A nanobody against a polymer-forming cytoskeletal protein

The binder covers a surface of neighboring strands and loops on a polymer-forming cytoskeletal protein from Pseudomonadota. All structures and changes in binding described here are computed, not measured.

Target: MFRKKTKLAEPTQPRRIASQLEPDVELVGDLSFSGLLQVKGNIYGNVIAPMDSDATLLIEPGATITGEVRAPYIQIKGKVTGDVFATKRIRINVGAIVIGNIHYEEIELDQGAHLAGRLISTKEERITD

Starting nanobody: EVQLVESGGGQVETGGSLRLSCQASGSIFSKLILAWFRQRPGKEREFVATIITIGGIKTYGSSVKGRFTISRDNAKSTVYLQMNSLKPEDTAVYYCYALQGERPSWGQGTQVTVSS

In silico complex, binder last:
């Protein structure tokens, strides 16, 4: 079976480190990453990348994250329960479910996504430590 | 179809506490993802807290973290929101929310007013 790999448009590096959690993976605890992380399984904890980077989080159909999600680039096709912080760009595809507030600088929202919560532009002030 | 009834709203002074309750019926309570949302005057409805089915894992919106606590009592089919250290900015209509699979249900809301 061959699948077409999706490349993110902004700003693409020649090669990025990729990590994948397969559908049968269940992680309990916080996860840190710095490159491209593809989630097909379930995470119960926070998922955090360096906010001043090109780190990219891909949440695939069937995947779930329950906790805070913080990364520069985020694409959601699965389910997130908790607040989402995308410092550069977020895309929410058809079929995605987000239960939480989404903080974004740029957002692309496909028709048919389910959002329960507030969309908060970071052009307004952010609360930081 | 899940039916949700909130109670426990009212008026309280800054620094005070309130406990909201939401009784769920019409579904298996232990299988629901339960949440609280609020709508402040002139604002869109925003996420406050959720408690999921697996392990009772809880998440909170950033503006209430550390002050609000969500909990559930499966025997009473009830989800609670304990609100401490209340501020005038917490004045809102608070809504109970349940997700059964992909089907959302909302309560009618209960008013919380925090005076200076």

Numbering runs sequentially along each chain, not by an antibody scheme. The nanobody's framework supplies much of the starting interface: Phe37 and Phe47 lie against target Ile99, while Glu46 and Lys65 form salt bridges with target Arg118 and Glu68. Each round mutates the current lead, initially the starting design.

Round 1. T59I changes a CDR2 threonine that grazes target Thr66, Gly67, Thr81 and Gly82, and P104E replaces a CDR3 proline resting on target His114. With both engineered in, the target is predicted to find the binder a far looser partner. No reliable pose emerges, so contacts cannot explain the loss.

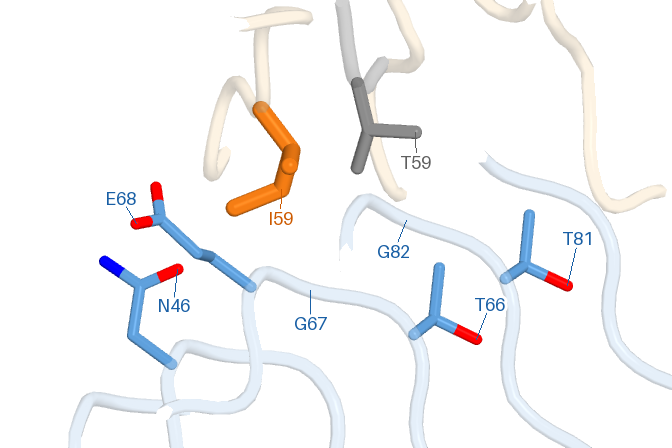
T59I near target Thr66, Gly67 and Thr81, with the old side chain gray, the new one orange and target residues blue. Dashes in these pictures mark polar contacts in a single prediction; only those that persist from model to model count as bonds in the text.

Round 2. I57E and P104L replace the residues lying against target Tyr44 and His114, respectively. The pair presumably makes the binder far inferior to the current lead. Its placement is uncertain, though a charged glutamate may suit the tyrosine ring poorly.

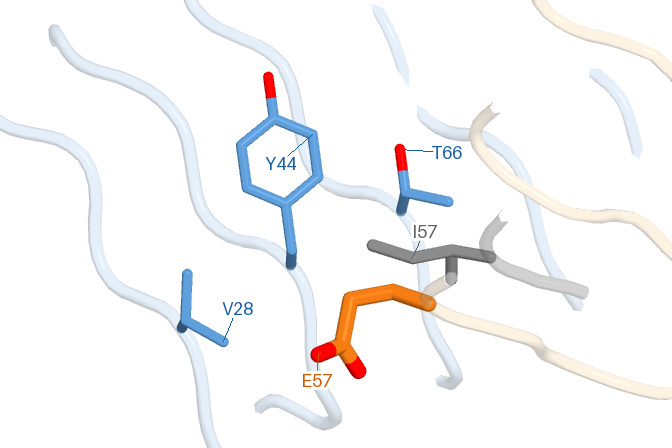
I57E with target Tyr44 and Thr66.

Round 3. I33L alters a CDR1 residue that brushes target Lys79 and Ile99, while I57Y replaces the isoleucine on target Tyr44. This variant is predicted to be a much stronger binder and becomes the current lead. Leu33 settles against target Ile99. Tyr57 covers target Tyr44, Gly45 and Thr66 and hydrogen-bonds to the Gly45 backbone. Broader packing and the polar anchor probably help, though the two mutations share the credit.

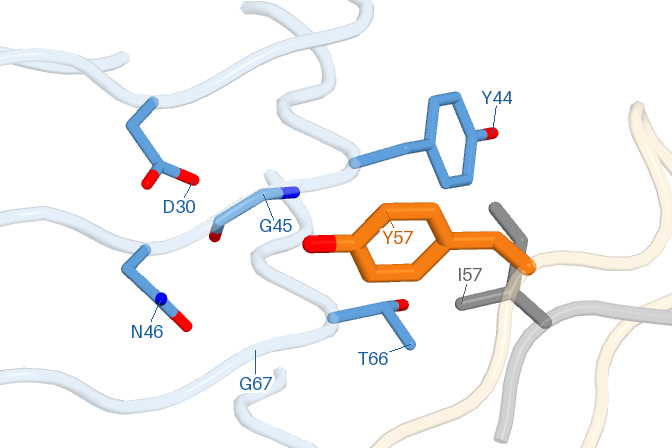
I57Y with target Tyr44, Gly45 and Thr66.

Round 4. I52T changes a residue touching target Tyr44 and Thr66. Y97K removes a ring that contacts target Ala116 and hydrogen-bonds to His114. Predicted affinity decreases sharply relative to the current lead. The complex cannot be placed confidently, but lost nonpolar packing is a plausible cause.

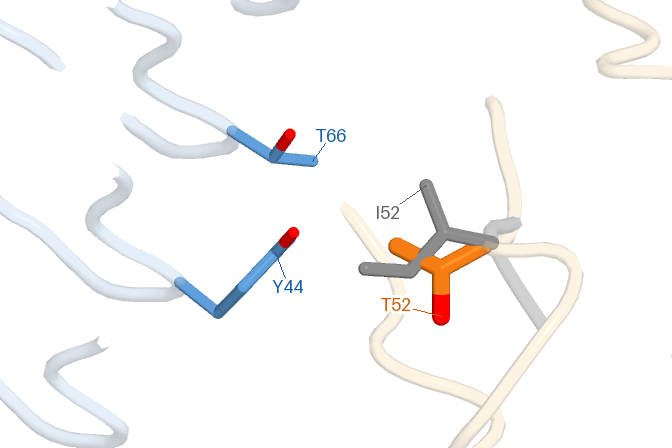
I52T overlaid on the lead's pose, with target Tyr44 and Thr66.

Round 5. L33F and T59S alter residues packed against target Ile99 and Thr81, while I54F and L99H alter ones that skim target Tyr44 and Ile99. Given all four, the binder will likely bind much worse. Without a dependable pose, the cause stays open.

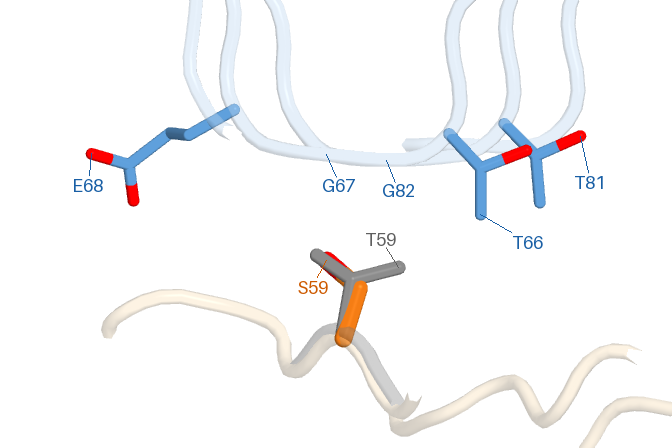
T59S overlaid on the lead's pose, near target Thr66 and Thr81.

Round 6. I54Y and L99F enlarge residues in faint contact with target Tyr44 and Ile99, and E102V replaces a glutamate lying on target Ile97. With these in place, computed binding stays about level, and the lead is kept. Tyr54 meets target Tyr44 and hydrogen-bonds to Glu26, Phe99 spans target Ile97, Ile99 and His114, and Val102 loses contact. Gains and losses may cancel.

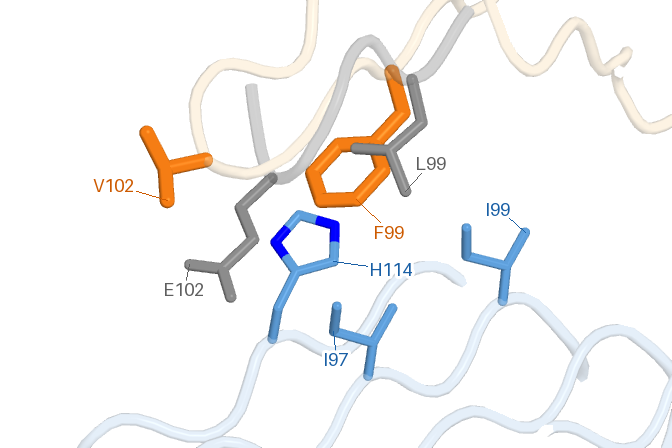
L99F and E102V with target Ile97, Ile99 and His114.

Round 7. L32P changes a residue with no steady target contact, I54N one that grazes target Tyr44, and P104D the proline on target His114. The target is predicted to find this binder a tighter partner, making it the current lead. Asp104 hydrogen-bonds to His114 and binder Leu99 now packs against target Ile99, while Pro32 and Asn54 make no lasting contact. A carboxylate suits a histidine's hydrogen-bond donor, but changes in loop shape could also contribute.

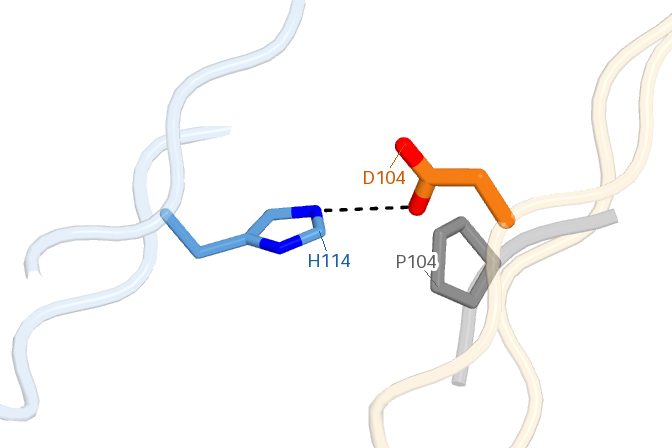
P104D with target His114.

Round 8. F29T changes a noncontacting residue, and L33T the leucine on target Thr81 and Ile99. Y57V and D104P remove the hydrogen-bond partners of target Gly45 and His114. The set presumably leaves the binder far inferior to the current lead. Thr29 stays clear of the target, Val57 reaches only target Tyr44 and Thr66, and Pro104 merely rests on His114. Thr33 gains a hydrogen bond to target Lys79, apparently too little compensation.

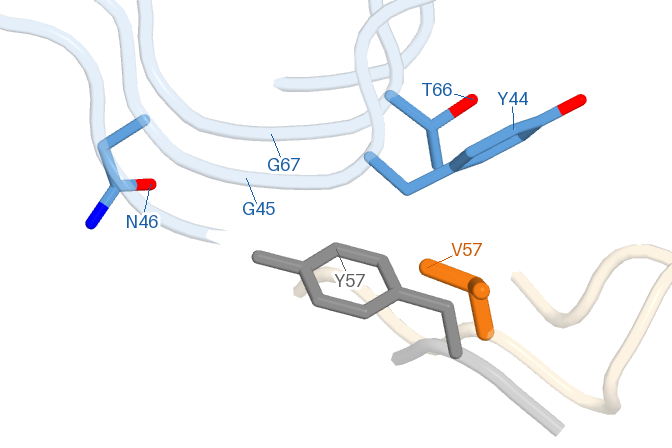
Y57V with target Tyr44, Gly45 and Thr66.

Round 9. Y57L replaces the ring spanning target Tyr44, Gly45 and Thr66, and L99I changes the leucine on target Ile99. The variant is predicted to be a much weaker binder than the current lead. Leu57 keeps Tyr44 and Thr66 but loses Gly45, and the binder's new Ile99 shifts to target His114. Leucine has no hydroxyl to offer the target backbone, although either mutation could be responsible.

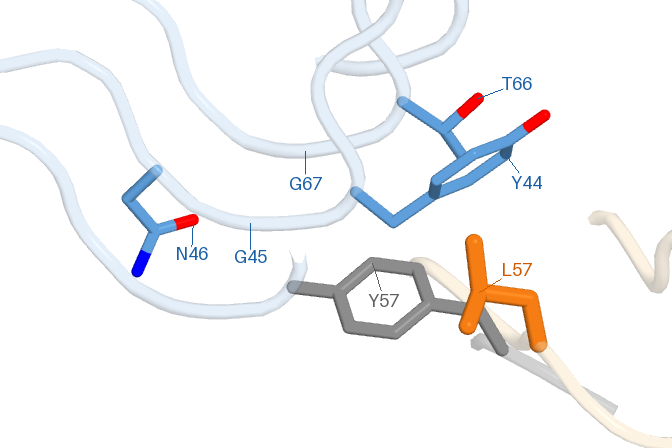
Y57L with target Tyr44, Gly45 and Thr66.

Round 10. T50S and T59V alter the two threonines on target Thr81, Y57L again replaces the partner of target Gly45, and L99N changes the leucine on target Ile99. Modelled affinity decreases steeply. Ser50 scarcely reaches Thr81, Val59 moves to target Thr66 and Gly67, Leu57 misses Gly45, and binder Glu44 leaves target Arg118. These losses seem to outweigh a new hydrogen bond from Asn99 to target Lys79.

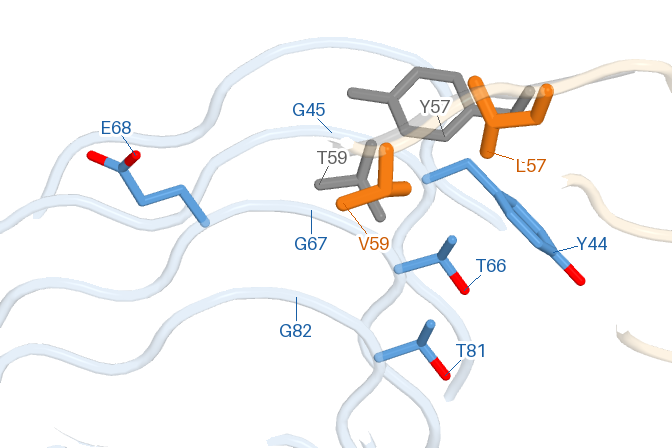
T59V and Y57L with target Tyr44, Gly45, Thr66 and Gly67.

Round 11. L33M and T50D change residues touching target Thr81, Y57T shortens the side chain over target Tyr44 and Gly45, and E102F replaces a glutamate just within reach of target His114. So mutated, the binder will likely bind far worse. No trustworthy pose is available to show why.

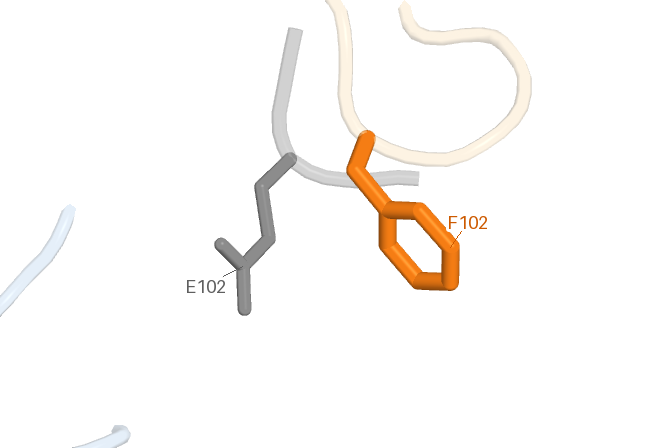
E102F overlaid on the lead's pose, with no target residue close enough to draw.

Round 12. Y57G and Y97N remove the rings on target Tyr44 and on target Ile99 and Ala116. T59N and D104F replace the partners of target Thr81 and His114. With these in place, predicted binding falls a long way. The pose is unresolved, perhaps because contacts are disturbed across the whole site.

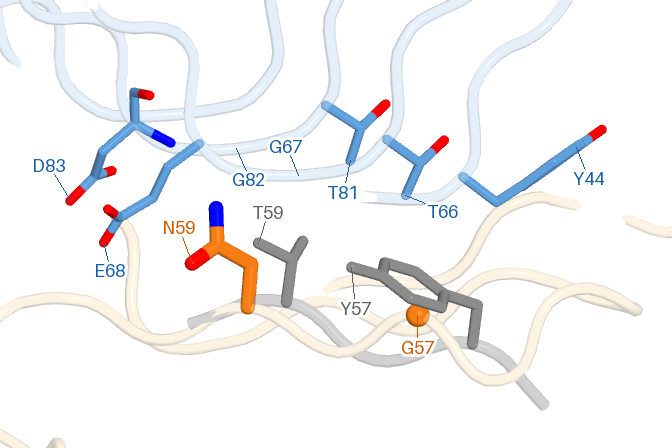
T59N and Y57G near target Tyr44, Thr66 and Thr81.

Round 13. L33T, Y57V and D104P again replace the partners of target Ile99, Gly45 and His114, now joined by E102R at the edge of His114. The target is expected to find this a far looser partner. Arg102 lies on target Ile97 and hydrogen-bonds to the Gly95 backbone, and Thr33 bonds to target Lys79. As in round 8, the hydrogen bonds to Gly45 and His114 disappear, which may matter more.

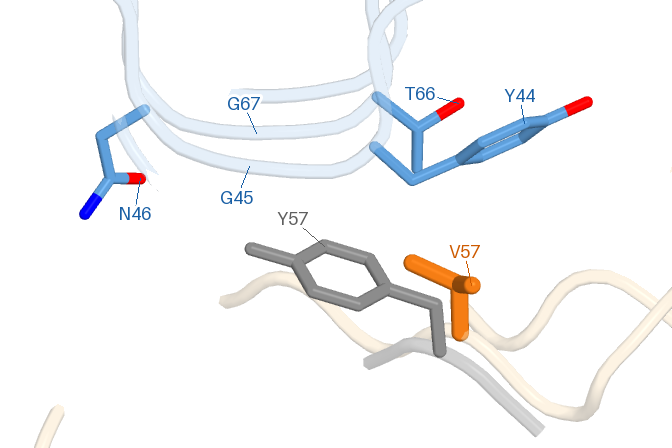
Y57V beside target Tyr44, Gly45 and Thr66.

Round 14. T50L enlarges a residue on target Thr81, Y57G strips the side chain from over target Tyr44 and Gly45, and D104N neutralizes the partner of target His114. Together they presumably make the binder far inferior to the current lead. With no credible pose, their separate effects are unknown.

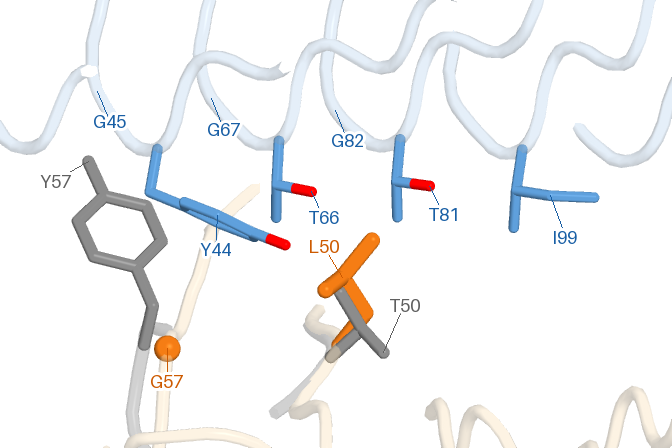
Y57G and T50L overlaid on the lead's pose, with target Tyr44, Gly45 and Thr81.

Round 15. I28L and G55K change residues without steady target contacts, L33E replaces the leucine on target Thr81 and Ile99, and I52V trims the isoleucine on target Tyr44. The variant is predicted to be a stronger binder and becomes the current lead. Glu33 forms a salt bridge with target Lys79, while Lys55 forms one with target Glu26 and lies against Tyr44. Val52 touches target Tyr44 and Thr66, and Leu28 makes no contact. Complementary charges plausibly explain the gain, though no mutation is tested alone.

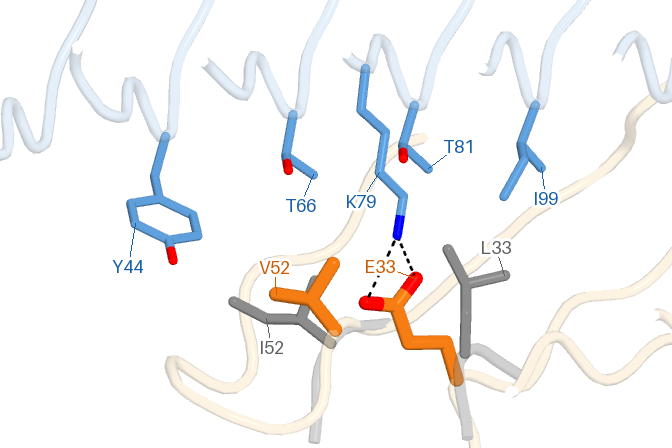
L33E and I52V with target Tyr44, Thr66 and Lys79.

The best design carries the mutations of rounds 3, 7 and 15: I28L, L32P, I33E, I52V, I54N, G55K, I57Y and P104D. Its interface is modelled with confidence, and it is predicted to bind far better than the start.

Final nanobody: EVQLVESGGGQVETGGSLRLSCQASGSLFSKPELAWFRQRPGKEREFVATIVTNKGYKTYGSSVKGRFTISRDNAKSTVYLQMNSLKPEDTAVYYCYALQGERDSWGQGTQVTVSS

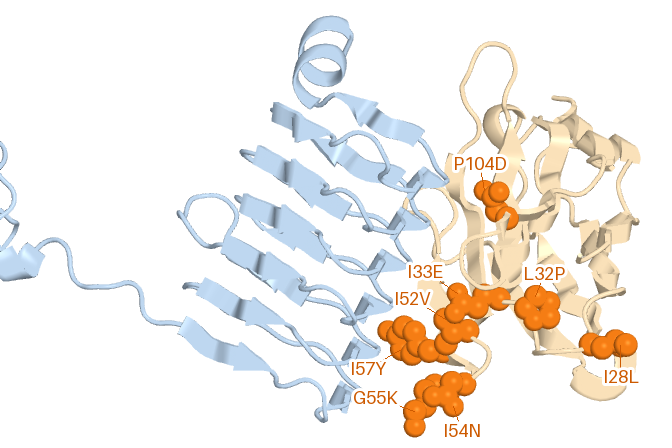
The final complex, with the target pale blue, the binder pale orange and side chains that differ from the start as orange spheres.

The predictions favor a binder that covers target Ile99 and Ala116 with aromatic and aliphatic groups, here Phe37, Phe47, Tyr97 and Leu99. Over target Tyr44, Gly45 and Thr66, they favor tyrosine at binder position 57 and a nonpolar residue at 52. Tyr57 keeps its packing in the final model, though its backbone hydrogen bond is no longer evident. Threonines at binder positions 50 and 59 suit target Thr81, and aspartate at 104 suits target His114. Charged target residues are best met by opposites: binder Glu33 for Lys79, Lys55 for Glu26, Glu46 for Arg118 and Lys65 for Glu68.

The predictions disfavor shrinking Tyr57 or replacing Tyr97, Thr50, Thr59 or Asp104, although each such change was tried only alongside others. They also caution against trading established contacts for new ones, since several variants gain hydrogen bonds without any predicted gain in binding.